User: The target is a bacterial Pleckstrin homology domain-containing protein from Microbacteriaceae.

Target sequence: MAVLLVHTDRLEIRLTRAEKILSLRRTNIDIPLERIRSAVITEDPWVWVRGIRAPGSAVPKTLAIGTWKVHDGKDFLLIKGTRTSVVIDIDGDGSEFMRVILTTTHALELLRALRLPPAIEDPAKEIVTD

Starting minibinder sequence: ENYTSVTRVVKVEADNGTIYIVFRVDVYVDDDGDKYAALRASVYLNYEDYKNYPGYDLDDYPLSENDVDKITDKAKEVVEEALQ

In silico complex, binder last:
């Protein structure tokens, strides 16, 4: 699995050899911490994927690794099943990605290292309260 | 909105010998007409095995950095073709 390293000034997403091939990348992903706007922990990352959530349809695959073109930029997906994931929104001006979605068992540790509060409750809980 | 899946088998001369990479590309088109691709790949030592057996996951096979570069170049070609 990819290794997530929080440096003093950036988040490094260190891709495995397979992840580089499957994402068509030769390089890891670096996100300056100052560019990170928010991070959300979700138990269903697929609701956050843009462009594959057509009305009335399920996501076609249970695995997404790579770059996802959206209307106004690119998202990077590293989603494996329907498991705890972090959705990171990034300032788009000059950034390679606007959103990164990462399946990880270390979601709370990641948010603590980024010095971000958990931004949002699970979207499903918000639907219930509405 | 369309969803299709394409399989391509690519012969690769890896550092440890000839291997076969089986690429599977899922292509979908969103409501705005934009195309997206999801790529999967497996390693096979024999061409004839890919229809009947799972292959090695890419992380489970000993690929060199040179092998990864070659396979990534092939992957780009396969995805570009699938998106035409």

Model: Every structure and binding outcome here comes from prediction rather than measurement.

User: Is the binder's K76->F mutant a stronger binder, a weaker binder, or no different?

Model: Weaker, by prediction. The edit replaces a positive charge on the binder's helix with an aromatic ring. Neither version settles convincingly on the target, so there are no reliable contacts to explain the drop. The starting design remains the template, meaning the best design so far, on which each mutant is built.

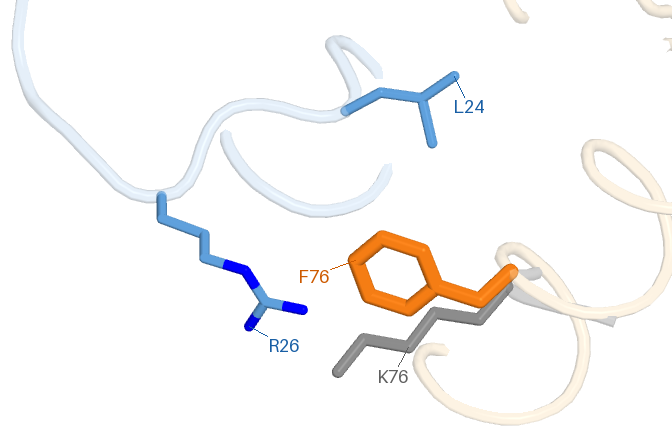
K76->F near target L24 and R26, with the old binder laid onto the new pose, the old side chain gray, the new one orange and target residues blue. Throughout, dashed lines are the polar contacts of just the one model drawn; a bond that most other predictions lack is treated as absent in the text.

User: Is complex formation favoured or disfavoured by K74->A?

Model: Neither; predicted formation is about the same. Trimming this helix lysine to a methyl group leaves the binder's placement uncertain, so the edit is not kept.

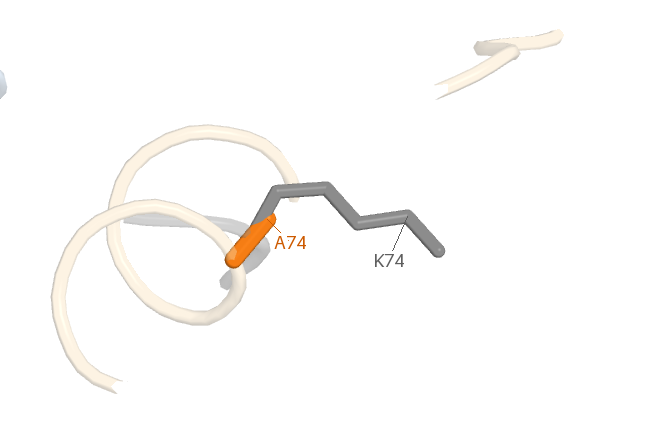
K74->A, with no target residue close enough to draw.

User: With L58->F, does the binder become less sticky toward the target?

Model: Yes, it is expected to be less sticky. A loop leucine becomes a larger, flat ring, but neither version docks reliably enough to show why that hurts. The template keeps L58.

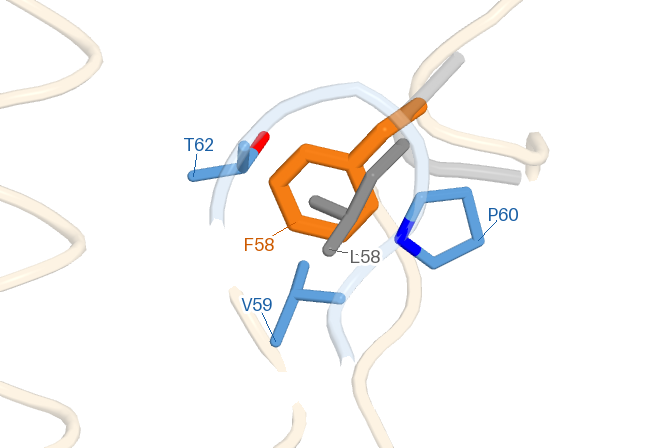
L58->F near target V59, P60 and T62, with the old binder laid onto the new pose.

User: How would you class L39->V, V68->I and D69->T together: stronger, weaker or unchanged?

Model: Weaker, as modelled. The mutant shortens a side chain on the binder's third strand and, on the helix, enlarges one and removes a charge from its neighbour. No dependable binding mode emerges and the edits cannot be judged separately, so all are dropped.

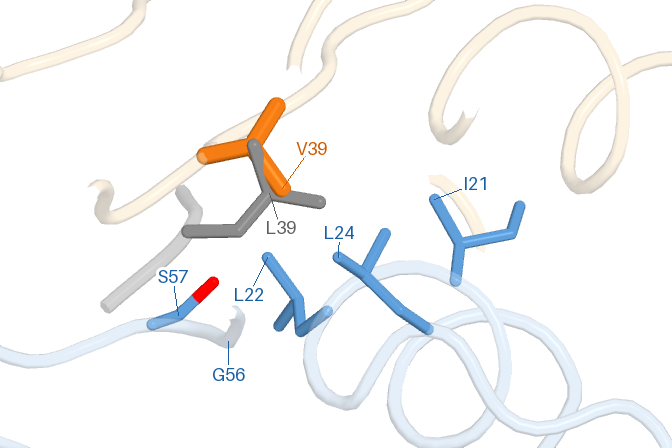
L39->V near target I21, L22, L24, G56 and S57.

User: Do L58->V and T72->I favour or disfavour the complex?

Model: They favour it in the prediction, and a defined interface appears. The binder's V58 rests against target A18, while its I72 packs against target K20, I21 and R26. Replacing threonine's hydroxyl with hydrocarbon plausibly suits target I21 and the greasy stems of the two basic residues. The edits arrive together, so neither gets sole credit, and both enter the template.

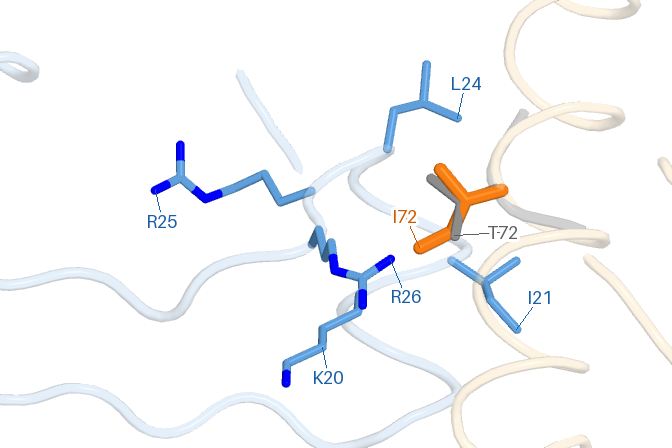
T72->I near target K20, I21, L24, R25 and R26.

User: Does V79->L make the binder less sticky?

Model: No, it is predicted to be stickier, and it becomes the template. On the binder's helix, V79 touches target L24, whereas the longer L79 reaches target P55 as the whole binder shifts. Binder A37 gains a backbone-to-backbone hydrogen bond with target A58. Target R17 picks up packing from binder V58 and a hydrogen bond from the backbone of binder Y61, although binder V68 leaves target I21. The benefit may come from this reseating as much as from the leucine's own contact.

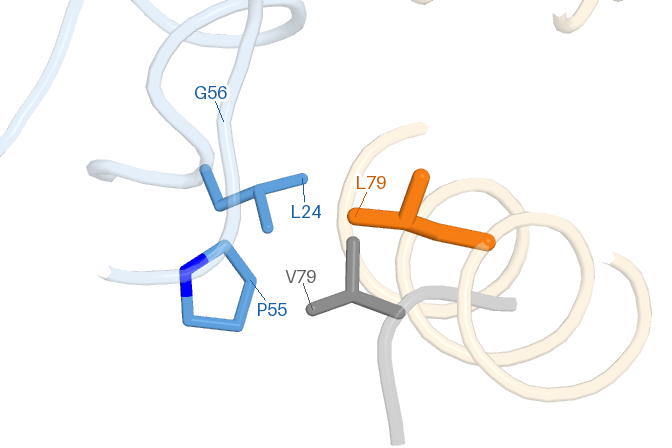
V79->L near target L24, P55 and G56.

User: Stronger, weaker or no change for E48->G with K76->E?

Model: No real change is predicted. Binder loop position 48 has no lasting target contact with either residue. On the helix, E76 packs against target L24 as K76 does and adds a salt bridge to target R26. That charge pairing looks sensible, but the contacts don't explain why it brings no net gain. The template stays as it is.

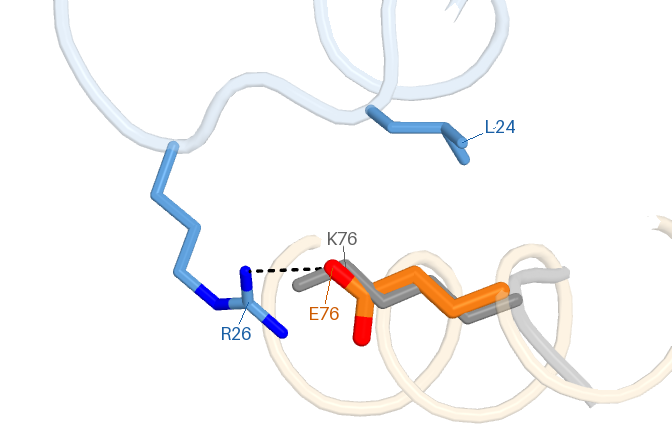
K76->E near target L24 and R26.

User: Is complex formation helped or hindered by F23->L, Y28->Q and D59->E?

Model: It is strongly hindered in the model, which can no longer place the binder reliably. In the template, the binder's second strand has F23 grazing target I21 and Y28 lying against target V59. The binder's loop residue D59 does much more: it packs against target T16 and A18 and hydrogen-bonds to T16, R17 and A18, partly through their backbone.

A short carboxylate suits the exposed backbone NH groups at the start of a helix, and glutamate's extra carbon may spoil that fit. The two lost rings could also matter. None of these edits is kept.

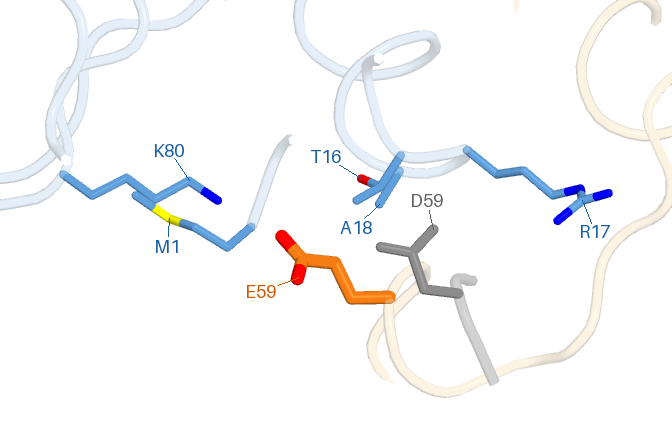
D59->E near target M1, T16, R17, A18 and K80.

User: On the current template, does K74->A cost any stickiness?

Model: No, the computed stickiness is about equal. Neither lysine nor alanine at this helix position keeps in contact with the target, which fits the lack of effect both times. K74 stays.

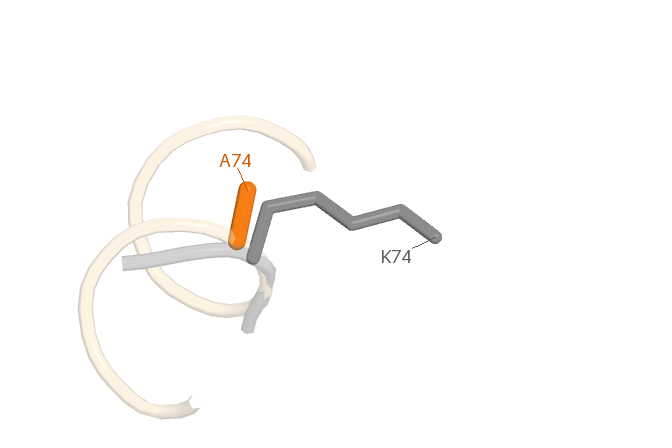
K74->A, with no target residue within drawing range.

User: Where does L39->P fall: stronger, weaker or unchanged?

Model: Weaker, according to the prediction. On the binder's third strand, L39 packs against target L22 and uses its backbone to hydrogen-bond with target S57. Proline keeps the packing but loses the bond. It has no backbone NH to donate and fits poorly in many strands, which probably accounts for the drop. The template retains leucine.

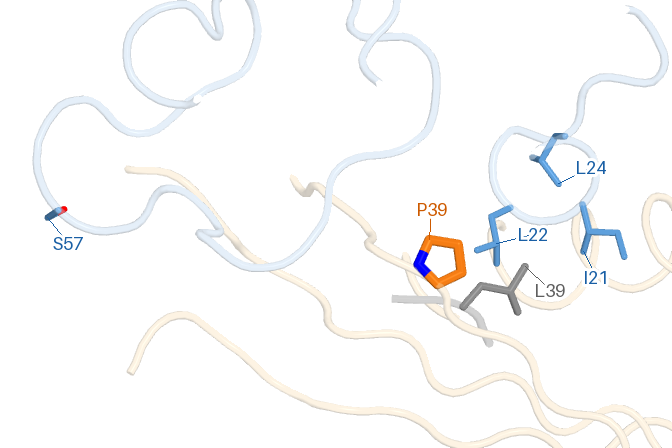
L39->P near target I21, L22, L24 and S57.

User: Is the complex favoured or disfavoured by A38->F with L63->K?

Model: Heavily disfavoured, as computed, with no trustworthy docking left. The binder's A38 only brushes the target strand at S57, A58 and V59, and its loop residue L63 lightly touches target R17. A bulky ring could push the two strands apart, and a lysine could repel the arginine. Either might be responsible, and both edits are discarded.

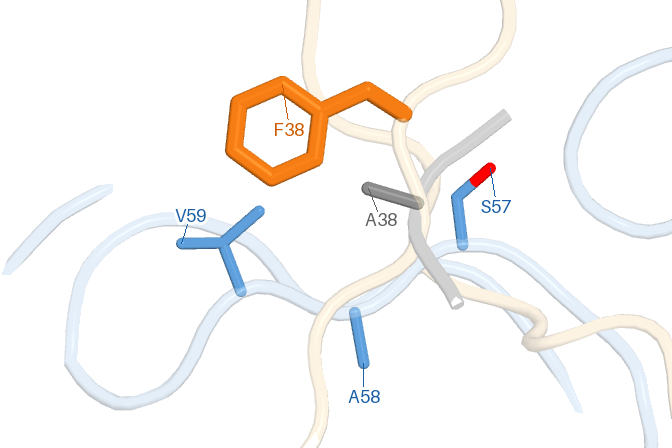
A38->F near target S57, A58 and V59, with the mutant laid onto the earlier design's pose.

User: With L39->I and I71->V, does the binder get less sticky?

Model: Yes, far less sticky by prediction, and its placement becomes uncertain. In the template, binder L39 meets target L22 and S57, while I71 on the binder's helix packs against target I21. Isoleucine branches closer to the backbone than leucine, and valine is a carbon shorter than isoleucine. The collapse suggests that this hydrophobic patch needs a close match in shape, though it does not single out either edit. The template is unchanged.

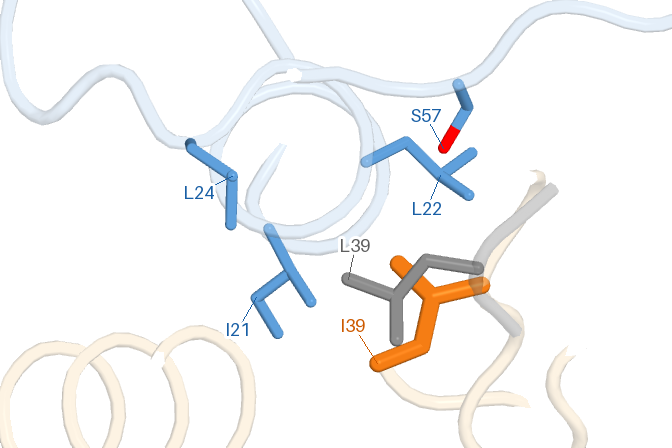
L39->I near target I21, L22, L24 and S57.

User: Do D26->N, N46->K and K76->E give a stronger binder, a weaker one, or no change?

Model: A stronger predicted binder, and all three join the template. Binder positions 26, on the second strand, and 46, in a loop, make no persistent target contact before or after. E76 again keeps the packing on target L24 and adds the salt bridge to target R26. Meanwhile, binder A37 loses its backbone bond with target A58, and binder D69 stops packing on target R26.

The salt bridge may help, but it also forms in the mutant with E48->G, which shows no gain. The contacts alone therefore don't settle where the improvement comes from.

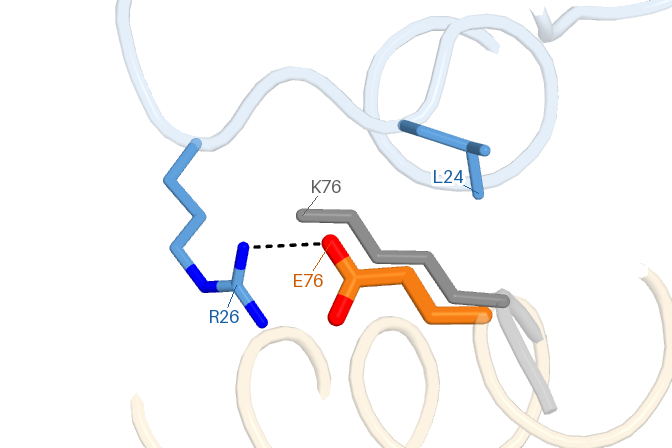
K76->E beside target L24 and R26.

User: Do L39->V, D59->S and I72->T favour or disfavour complex formation?

Model: They sharply disfavour it in the model, and the defined interface disappears. Three well-connected binder residues change at once. L39, which packs on target L22, gets shorter. D59 gives up the carboxylate beside target T16, R17 and A18. I72, which covers target K20, I21, L24 and R26, returns to a smaller, more polar residue. Each is a plausible cause, and none is carried forward.

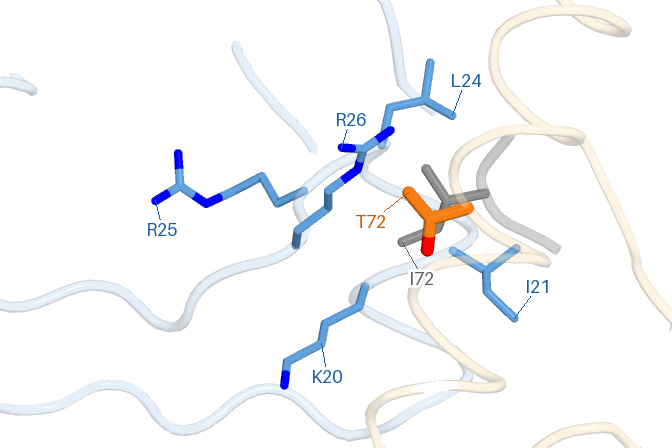
I72->T near target K20, I21, L24, R25 and R26.

User: Is the binder less sticky with Y36->W and V68->W?

Model: Yes, it is expected to be less sticky. On the binder's third strand, Y36 packs against target R53, whereas W36 lies against target A58 and P60. On the helix, W68 extends valine's contact with target R17 to K20 and I21. Binder A37 regains its bond with target A58, but binder L39 slides from target L22 to I21. The backbone hydrogen bonds from binder D59 and Y61 to target R17 give way to one from binder L63.

The large rings seem to gain surface at the cost of displacing well-placed contacts. The template keeps Y36 and V68.

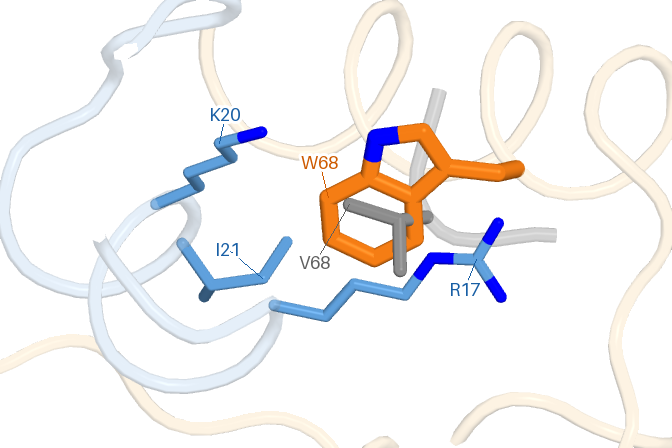
V68->W near target R17, K20 and I21.

User: Which is it for A37->H with A41->P: stronger, weaker or no change?

Model: Stronger, as predicted, and both edits are kept. Both lie on the binder's third strand. A37 hydrogen-bonds through its backbone to target R53, whereas H37 bonds to the backbone of target G56 and pairs backbone to backbone with target A58. The backbone of binder K35 now bonds to target R53, binder Y36 adds packing on target P60, and binder V58 reaches target I21.

P41, like the alanine before it, only skims target I21 and L22. Histidine's polar ring offers the more visible explanation, but proline could contribute by stiffening the chain.

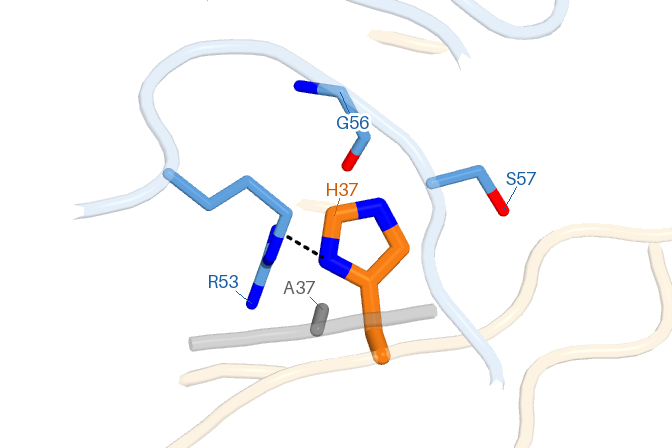
A37->H near target R53, G56 and S57.

User: Which design is best overall, and what does this target want from a binder?

Model: That last mutant is best. It has a confidently modelled interface and is predicted to bind far better than the start. It carries D26->N, A37->H, A41->P, N46->K, L58->V, T72->I, K76->E and V79->L.

Final sequence: ENYTSVTRVVKVEADNGTIYIVFRVNVYVDDDGDKYHALRPSVYLKYEDYKNYPGYDVDDYPLSENDVDKIIDKAEEVLEEALQ

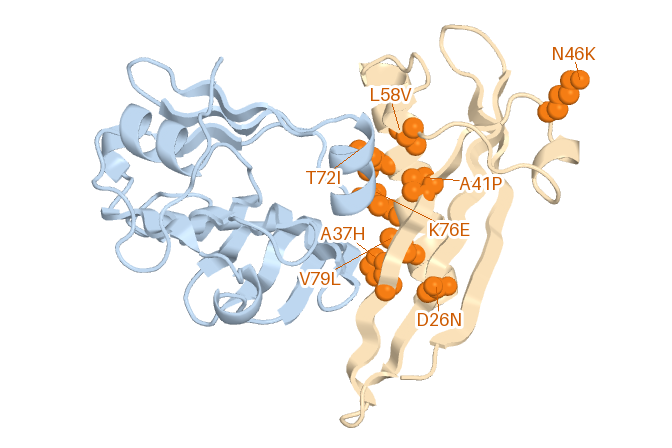
The final complex, with the target pale blue, the binder pale orange and side chains that differ from the start as orange spheres.

The predictions favour a binder that lays a strand along the target's R53 and G56 to A58. Binder K35, H37 and L39 supply hydrogen bonds there, with Y36 packed against target R53 and P60.

They also favour medium-sized aliphatic side chains over the target's A18, I21, L22 and L24, supplied by binder L39, V58, I71, I72 and L79. Acidic residues flank this patch. Binder D59 engages target T16 to A18, supported by the backbone of Y61 at target R17, while binder D69, D73 and E76 form salt bridges with target R26.

The clearest thing to avoid at the modelled interface is proline at binder position 39, where a backbone bond is lost. On the less direct evidence of combined edits, the predictions also argue against other replacements for L39 or D59, smaller residues at 71 and 72, large rings at 38 and 68, tryptophan at 36 and a positive charge near target R17.